Substitutions in an antibody Fv against a DUF6318 family protein

The target was a DUF6318 family protein from Micrococcaceae.

Target sequence: MPASAEGPAKNIPVPEMPPAAAANDDVGAARFLEHYFDLMNYTLETYDTKPIERITSRSCLPCGQGFVDPIRFNKQEGNWQVGGKNHVRVTGVNLKETDEALVSFTLEVDAQKIYSAPNKVLESSPAIPAGIHGVAVLKRDSENPPWKLNDINMKVGD

Starting Fv, numbered sequentially along each chain (H: heavy, L: light; target residues carry no prefix): VH: EVQLLESGGGLVQPGGSLRLSCAASGFTIRGHDMSWVRQAPGKGLEWVSTISRFSDRIYDAESVKGRFTISRDNSKNTLYLQMNSLRAEDTAVYYCAKSNITYVGFSPSYALDPWGQGTLVTVSS VL: QSALTQPRSVSGSPGQSVTISCTGTRSDLGDNMLVSWYQQHPGKAPKVIIYDDSKRPSGVPDRFSGSKSGNTASLTISGLQAEDEADYYCSALASSDLLFGGGTKVTVL

In silico complex, binder last:
């Protein structure tokens, strides 16, 4: 049941990582970033940060300070979100080292509202239908081949 | 009304240790990332360390990594900085500050406000 | 050797405008990065006067304005007054570090 003005989401399945996202090549890096944004959309709808934290490096400051911790705080306050879905498009991959990829992307973001109680809007943000460009830094341990998001840089939202 | 007050500075010999405290009033630190910033005499501002609101992410400047440990006690509304293996170049006024971070999508808005008044640490033989 | 470069000093007469630049690399101060500016009078704690590149906290006079273009942020003080004589620092959150510029002393002639 999706999130709505009446209440938070319930029974939303966790997106599964496609097998191709594990490959140490440009296709694998691109599929991983697409999956990362699927998990981000899941996290925004459910405020369940556990799945995305497992594929996020602890050194990713924008990830922790900018996304995970604000969500954890909103959940603690009893808030929930409707909308804000990210629509990513990978525009390029640069395999820098055997364990590092730079993935360029564009992003569109749906309008969103954060609720503090049924029909009580705490915050609204308009859609961003174009104009967001970013680069993600993916790293992998050669002993633990799955990618993790190590850094992300994109235009600040309005 | 909203205030941060540092204490625990003083004179210490090289290799010594010192523990700084920063007491908050007018707000609870529980919901905020907190930082230490220092300023050597006649010099500019230098970030030292940041602790996340849930204490599970800690970031240190390279110059202090392994020697300084930031911590917090939300029940006492207090931030700490344990400084070990002190060196002459650690001589500075140490400020605590609240990290104002807001989230819209991925892009944090980030500013330090308020700042405390500072506490002087002098490392001298 | 600050990651963010500021001029050491700027000066102006009362009523004039001065502009302080803050330049970094693309990774430190590119289009996606937000800049804050801090004012510090001698012997006092810093105070934020600009955040999010151009926004003023409550209580900061509108003669302080900020902008950013490319890898350069600018703080402009218009209608310069004696109390504006202070040190000014730019700051940005980059990757894992909170960066400060080296500071600029503003002198009111």
């Amino acid at each position: 049941m999706p999130a709505s003005a009446e209440g938070p989401a319930k029974n939303i399945p966790v997106p599964e990582m496609p097998p191709a996202a594990a490959a140490n090549d440009d296709v694998g890096a691109a599929r991983f970033l697409e999956h990362y944004f699927d998990l981000m959309n899941y996290t925004l709808e459910t405020y369940d940060t556990k799945p995305i934290e497992r594929i996020t490096s602890r050194s990713c400051l924008p990830c922790g300070q900018g996304f995970v911790d604000p969500i954890r705080f909103n959940k603690q306050e009893g808030n929930w979100q409707v909308g804000g879905k990210n629509h990513v498009r990978v525009t390029g991959v640069n395999l820098k080292e055997t364990d590092e990829a730079l993935v360029s992307f564009t992003l569109e973001v749906d309008a969103q509202k954060i609720y503090s109680a049924p029909n009580k809007v705490l915050e609204s943000s308009p859609a961003i239908p174009a104009g967001i460009h970013g680069v993600a830094v993916l790293k992998r341990d050669s002993e633990n081949p799955p990618w993790k998001l190590n850094d992300i840089n994109m235009k600040v939202g309005d | 009304e909203v205030q941060l007050l540092e204490s625990g500075g003083g004179l210490v010999q090289p290799g010594g240790s010192l523990r700084l405290s920063c007491a908050a009033s007018g707000f609870t630190i529980r919901g905020h990332d907190m930082s230490w910033v220092r300023q050597a005499p006649g010099k500019g501002l230098e970030w030292v360390s940041t602790i996340s609101r849930f204490s599970d992410r800690i970031y240190d400047a390279e110059s202090v990594k392994g020697r300084f440990t930031i911590s917090r006690d939300n029940s006492k509304n207090t931030l700490y900085l344990q400084m070990n293996s002190l060196r002459a170049e650690d001589t500075a006024v140490y400020y605590c500050a609240k990290s104002n971070i807001t989230y819209v999508g991925f892009s944090p808005s980030y500013a330090l406000d308020p700042w405390g008044q500072g506490t002087l640490v002098t490392v001298s033989s | 050797q600050s990651a963010l470069t500021q001029p050491r000093s700027v000066s102006g007469s009362p009523g004039q405008s001065v502009t302080i630049s803050c330049t970094g690399t693309r990774s430190d101060l590119g289009d996606n990065m937000l800049v804050s500016w801090y004012q510090q009078h001698p012997g006092k704690a810093p105070k934020v006067i600009i955040y999010d590149d151009s926004k003023r906290p409550s209580g900061v006079p509108d003669r302080f304005s900020g902008s950013k273009s490319g890898n350069t942020a600018s703080l402009t003080i218009s209608g310069l007054q004696a109390e504006d004589e202070a040190d000014y620092y730019c700051s940005a959150l980059a990757s894992s570090d909170l960066l400060f510029g080296g500071g600029t002393k503003v002198t009111v002639l």

Nothing was measured, and every structure and outcome here came from computational prediction.

Round 1 tested H:R57G in CDR-H2. H:Arg57 had rested against Gly64 and formed a salt bridge with Asp69, close to the like charge of Arg72. Carrying H:R57G, the binder was predicted to bind worse than the parent sequence. The variant could not be placed reliably, but losing both the charge and the reach toward Asp69 was a plausible cause.

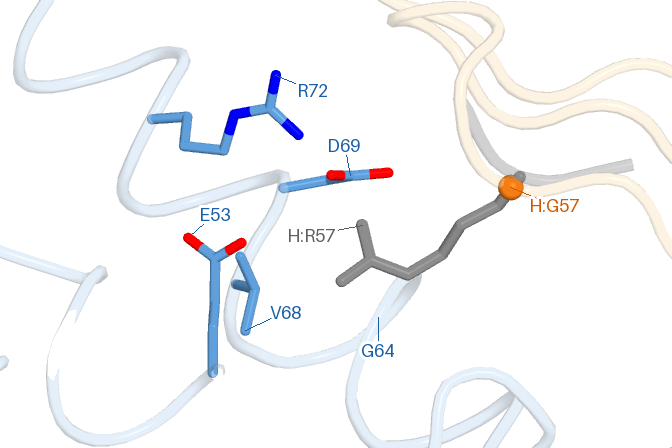
H:R57G near Gly64, Asp69 and Arg72, with the old side chain in gray, the new in orange and target residues in blue. These views use one predicted model apiece and draw its polar contacts as dashes; some don't hold up in repeat predictions, and the text doesn't count them.

Round 2 replaced the same Asp69-pairing arginine with H:R57N. Judged against the parent sequence, the variant's predicted hold was looser. Its placement was again uncertain. Asparagine is polar but short and neutral, so both replacements suggested a need for arginine's length or charge.

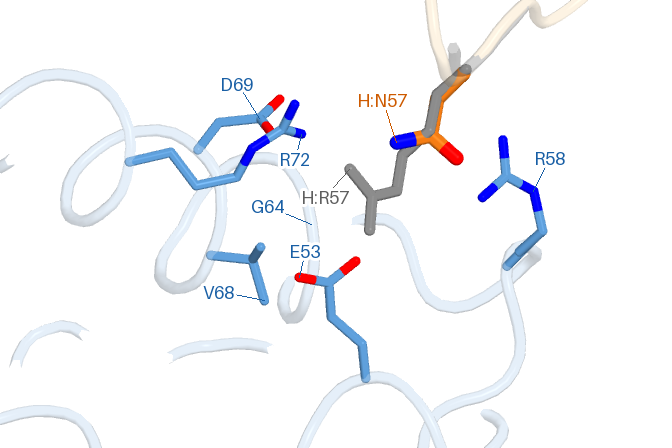
H:R57N near Arg58, Gly64, Asp69 and Arg72.

Round 3 made H:D56V next door. H:Asp56 had a salt bridge with Arg72 and a backbone hydrogen bond to Arg58, and lay near the acidic Asp69. With H:D56V applied, predicted binding fell sharply. No dependable pose emerged. Valine cannot pair with Arg72, which probably outweighed any relief of repulsion from Asp69.

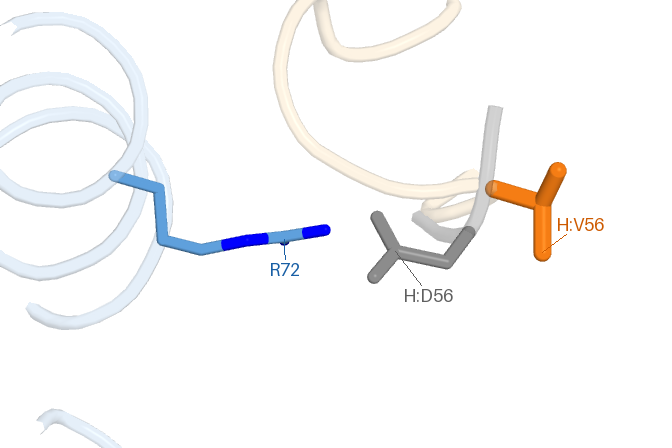
H:D56V, laid onto the earlier pose, beside Arg72.

Round 4 combined H:R53H/H:I101L/H:Y103V. H:Arg53 had grazed Gln65, Asp69, Pro70 and Phe73. In CDR-H3, H:Ile101 had leaned on Gln65, and H:Tyr103 on Gly66, Phe67 and Pro70. The mutant looked like a large step backward in the prediction. Its pose was unresolved. Losing the broad tyrosine ring may have hurt, but the substitutions could not be separated.

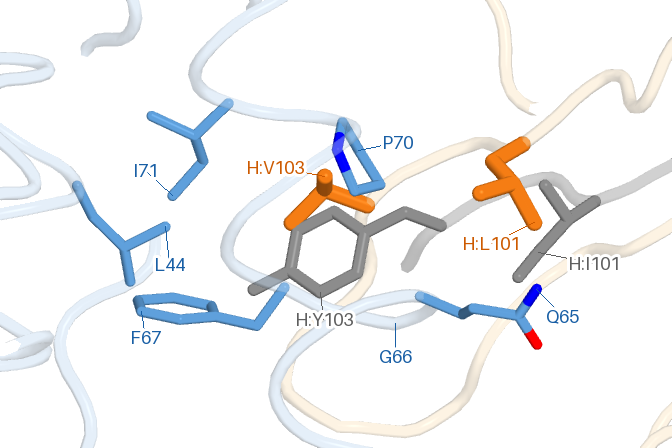
H:Y103V and H:I101L near Gln65, Gly66, Phe67 and Pro70.

Round 5 tested H:R30L/H:F54N/H:Y103M. H:Arg30 had paired with Glu77, H:Phe54 had lain against Asp69, Arg72 and Phe73, and H:Tyr103 had covered Gly66, Phe67 and Pro70. The binder bearing these was predicted to underperform the parent sequence by a wide margin. It found no trustworthy placement. A charge and two aromatic rings facing the target's helical surface had gone together, and any might have mattered.

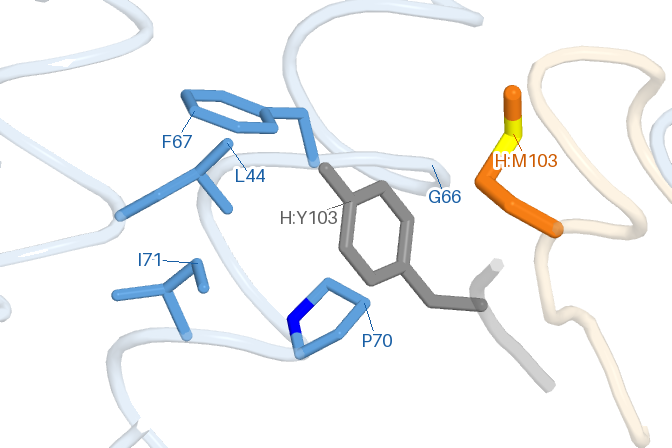
H:Y103M, laid onto the earlier pose, near Gly66, Phe67 and Pro70.

Round 6 made H:S107M in CDR-H3, where the serine had only brushed Met154. Carrying H:S107M, the binder was predicted to bind better, and it became the parent sequence. The methionine lay along Met154, Lys155 and Val156, while H:Arg53 settled against Pro70. A longer, flexible, nonpolar side chain probably covered strand surface that serine could scarcely reach.

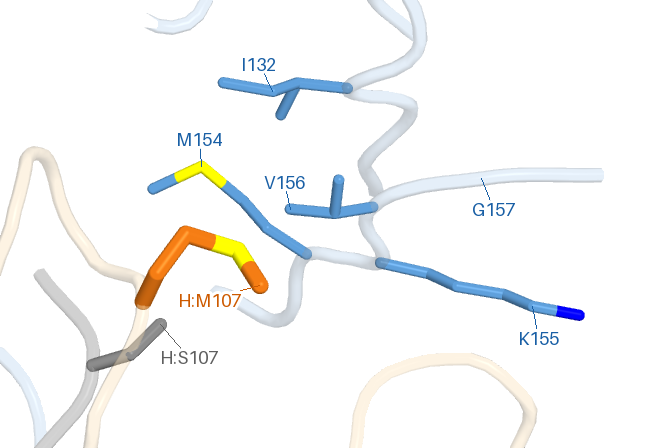
H:S107M beside Met154, Lys155 and Val156.

Round 7 combined H:G31V/H:F54L/L:D31L. H:Gly31 had been in slight contact with Phe73, as had L:Asp31 with Lys155, and H:Phe54 had sat against Asp69, Arg72 and Phe73. Judged against the parent sequence, the modelled hold was far looser. No reliable contacts could be read. This was another setback involving H:Phe54, which hinted that its ring was useful without isolating it.

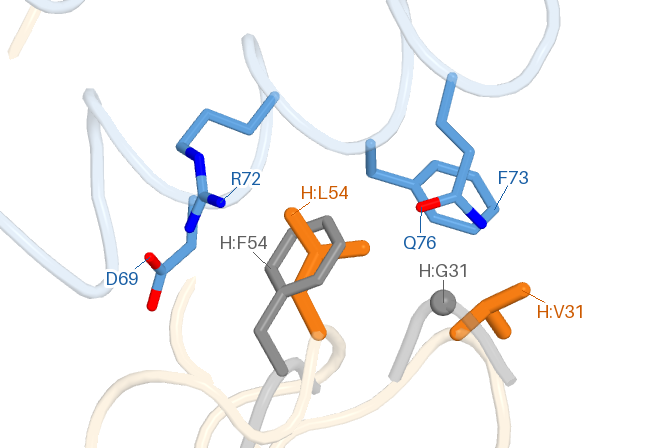
H:F54L and H:G31V near Asp69, Arg72, Phe73 and Gln76.

Round 8 tested H:F106G. This CDR-H3 phenylalanine had nestled among the hydrophobic Phe37, Met40, Phe67, Ile152 and Met154. With H:F106G applied, predicted binding rose sharply, and the variant became the parent sequence. The pose shifted, leaving the glycine just skimming Ser125 and Ile128. H:Arg53 gained Phe73, H:Tyr59 gained Cys60 and H:Tyr103 gained Pro62. H:Asp33 lost its hydrogen bond to Gln65, and H:Met107 left Met154 and Lys155. Despite its contacts, the ring may have kept the loop from a better fit, in which H:Tyr103 took over part of that hydrophobic patch.

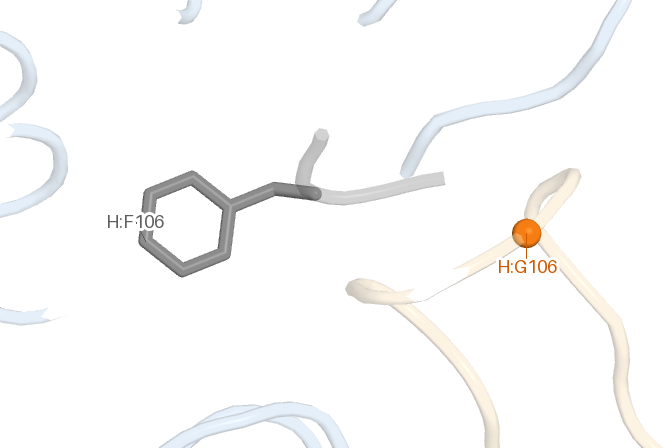
H:F106G, with the old binder laid onto the new pose and no target residue close enough to draw.

Round 9 made H:Y59N/H:I101V/H:Y103H. H:Tyr59 had lain along Ser59, Cys60 and Leu61 and hydrogen bonded to the Arg58 backbone, while H:Ile101 had leaned on Gln65. H:Tyr103 had contacted Pro62, Gly66, Phe67, Ile152 and Met154, with hydrogen bonds to the backbones of Gly66 and Ile152. In the prediction, this mutant looked like a major step backward. H:Asn59 kept Leu61 and bonded to Gln65, H:Val101 made only glancing contact, and H:His103 held just a hydrogen bond to Gly66. H:Val104 also lost Leu44 and Phe67. Together, the smaller side chains probably buried too little nonpolar surface.

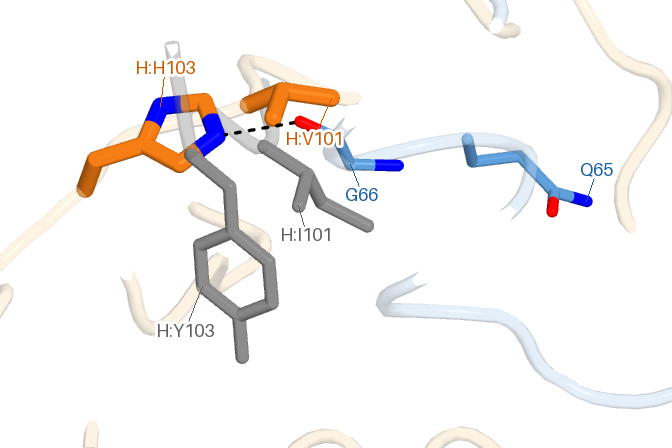
H:Y103H and H:I101V near Gln65 and Gly66, with the old binder laid onto the new pose.

Round 10 tested H:G106L, at the glycine skimming Ser125 and Ile128. The binder bearing H:G106L was predicted to fall far short of the parent sequence. Leucine made only faint contacts, while H:Val104 lost Leu44 and H:Gly105 lost its backbone hydrogen bond to Ser125. With both leucine and phenylalanine behind glycine, the loop seemed to need little bulk, or glycine's backbone freedom, at this position.

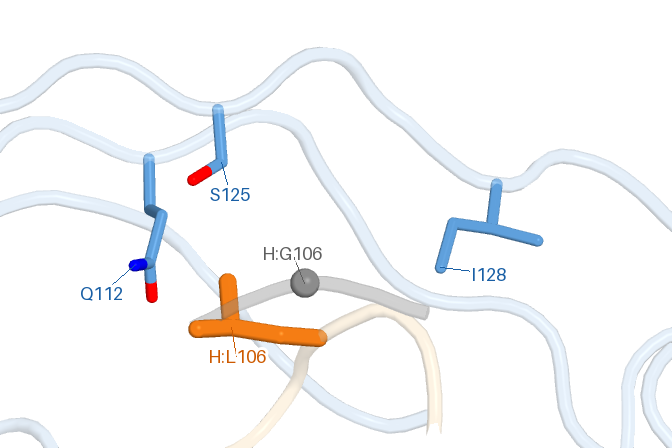
H:G106L near Gln112, Ser125 and Ile128.

Round 11 combined H:S52G/L:D28K/L:L29F. H:Ser52 had hydrogen bonded to Asp69, whereas L:Asp28 and L:Leu29 in CDR-L1 had no steady target contact. Carrying these, the binder was predicted to bind better, and it became the parent sequence. L:Lys28 formed a salt bridge with Glu100 and touched Leu102. L:Phe29 spread over Val135, Val137, Asp151, Ile152 and Asn153, while H:Gly52 gave up the hydrogen bond. A complementary charge and a ring on the partly nonpolar strand surface offered a likely explanation, though no substitution was tested alone.

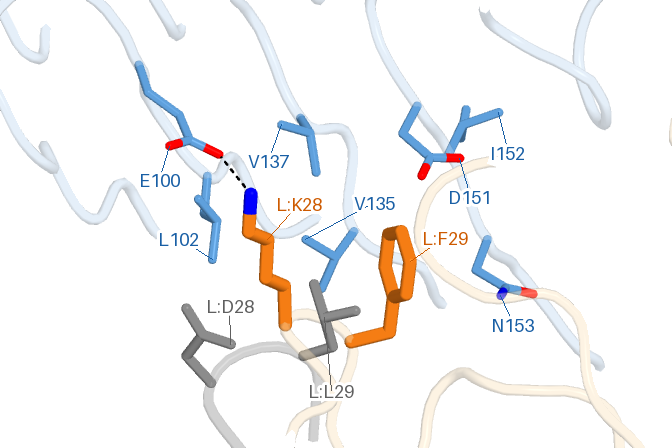
L:L29F and L:D28K near Glu100, Leu102, Val135, Val137 and Asn153.

Round 12 made H:R53L, replacing an arginine that lay across Asp69, Pro70 and Phe73. Judged against the parent sequence, the variant's predicted grip was looser. Leucine kept Asp69 and Phe73 but missed Pro70, and H:Ile101 lost Gly66. Arginine's longer reach, and perhaps its charge near Asp69, seemed to suit this helix better.

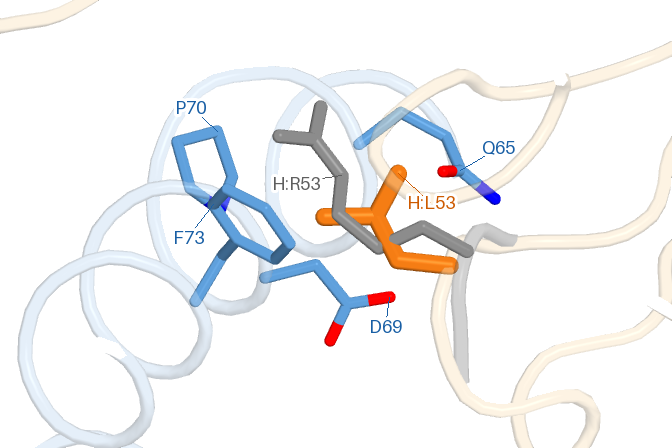
H:R53L beside Asp69, Pro70 and Phe73.

Round 13 tested L:S95Y in CDR-L3, where the serine had a backbone hydrogen bond to Asp151. With L:S95Y applied, predicted binding stayed about flat, and the parent sequence was kept. The tyrosine covered Val135, Val137, Asp151, Ile152 and Asn153, and L:Asp31 gained a salt bridge with Lys155. However, H:Tyr103 lost Phe67 and its hydrogen bond to Ile152. The new ring addressed the patch L:Phe29 had already covered, and gains and losses apparently cancelled.

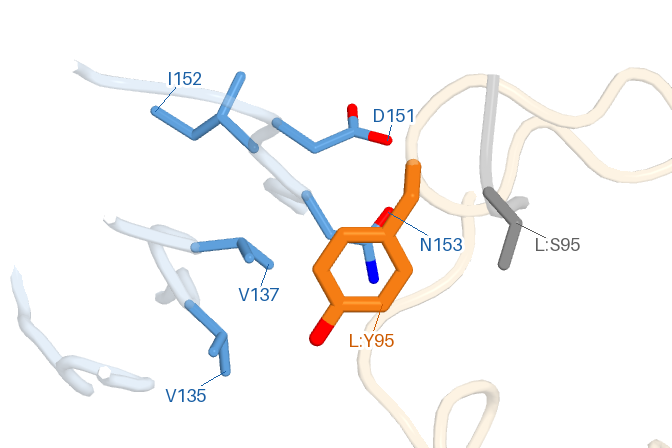
L:S95Y near Val135, Val137, Asp151 and Asn153, with the old binder laid onto the new pose.

Round 14 made H:Y103F. The tyrosine had spanned Pro62, Gly66, Phe67, Ile152 and Met154, hydrogen bonding to Asn153 and the backbones of Gly66 and Ile152. The mutant looked like a wash in the prediction and was not carried forward. Phenylalanine kept Pro62, Met154 and the backbone bond with Gly66, but lost Phe67 and the hydrogen bonds to Ile152 and Asn153. H:Val104 picked up Met40 and a backbone bond with Gly66. The hydroxyl appeared dispensable, perhaps because the loop compensated.

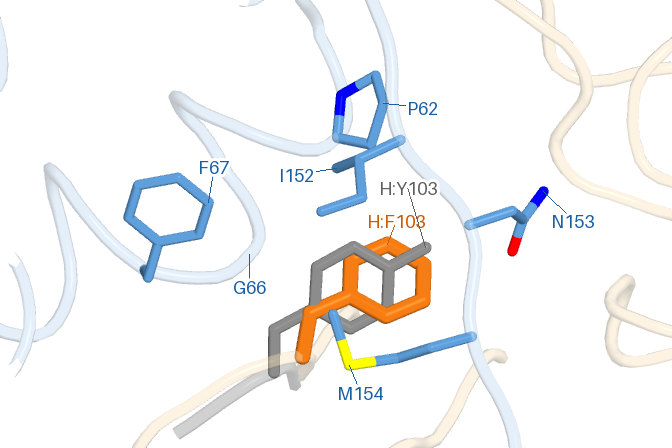
H:Y103F among Pro62, Gly66, Phe67, Asn153 and Met154.

Round 15 combined H:R53F/H:Y59V/H:S99Y. H:Arg53 had contacted Asp69, Pro70 and Phe73, H:Tyr59 had lined Ser59, Cys60 and Leu61, and H:Ser99 had brushed Gln65. The binder bearing these was predicted to underperform the parent sequence badly. H:Tyr99 pressed against Gln65, but H:Phe53 missed Pro70, as leucine had, and H:Val59 kept only Leu61. H:Asp56 and H:Arg57 both lost Arg58. A general loosening of CDR-H2 was a possible cause.

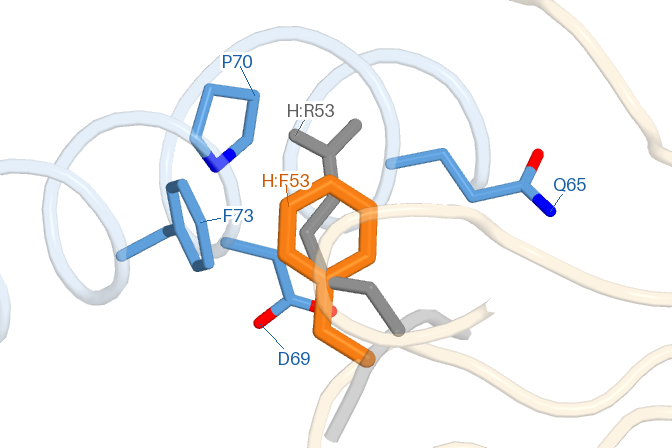
H:R53F beside Asp69, Pro70 and Phe73.

Round 16 tested H:D56E/L:L93F/L:S96D. H:Asp56 had bonded to Arg58 and paired with Arg72. L:Leu93 had grazed Leu61, Pro62 and Asn153, and L:Ser96 had grazed Ser59 and Leu61. Carrying these, the binder was predicted to bind far worse than the parent sequence. H:Glu56 kept both interactions, L:Phe93 met Leu61, and L:Asp96 remained marginal. H:Arg53 lost Phe73, H:Arg57 lost Arg58 and H:Tyr59 lost Cys60. These changes did not readily explain so large a drop.

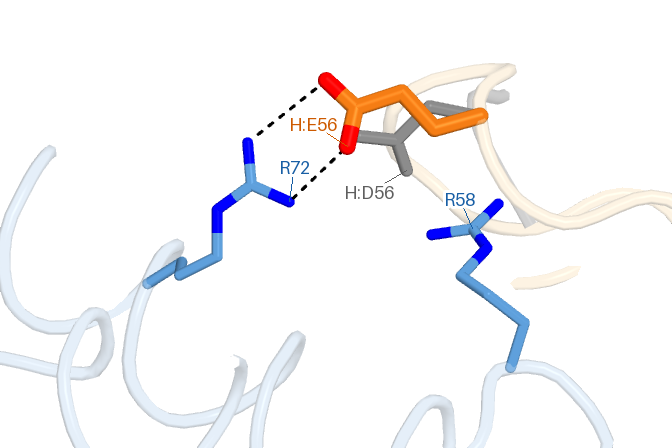
H:D56E beside Arg58 and Arg72.

The best design was the round 11 sequence, carrying H:S52G/H:F106G/H:S107M/L:D28K/L:L29F. It was predicted to bind far better than the start, with a confidently modelled interface.

Final sequence: VH: EVQLLESGGGLVQPGGSLRLSCAASGFTIRGHDMSWVRQAPGKGLEWVSTIGRFSDRIYDAESVKGRFTISRDNSKNTLYLQMNSLRAEDTAVYYCAKSNITYVGGMPSYALDPWGQGTLVTVSS VL: QSALTQPRSVSGSPGQSVTISCTGTRSKFGDNMLVSWYQQHPGKAPKVIIYDDSKRPSGVPDRFSGSKSGNTASLTISGLQAEDEADYYCSALASSDLLFGGGTKVTVL

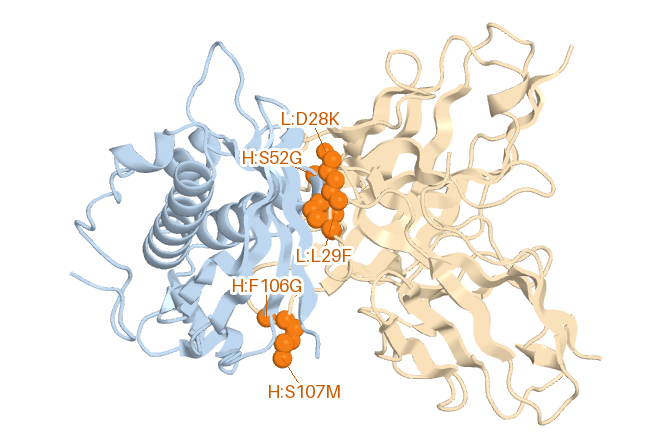
The final complex, with the target in pale blue, the binder in pale orange and side chains that differ from the start as orange spheres.

Along the target's helical surface, the predictions favored complementary charges: H:Arg57 for Asp69 and Glu53, and H:Asp56 for Arg72, with the long H:Arg53 lying across Pro70 and Phe73. Each neutral single replacement at these positions lowered predicted binding. H:Arg30 at Glu77, H:Phe54 at Phe73, H:Tyr59 at Leu61 and H:Ile101 at Gln65 also looked worth keeping, though they were only changed in combinations.

In CDR-H3, the predictions favored tyrosine or phenylalanine at H:103 to bridge helix and strand, glycine at H:106, and methionine at H:107, which ended beside Ile128 and Val156. On the strands, they favored a set that placed a positive charge at L:28 near Glu100 and a ring at L:29 over Val135 and Val137, while a second ring at L:95 brought no clear benefit. They argued against bulk at H:106, against stripping the charges from CDR-H2, and against shrinking several contacting side chains at once.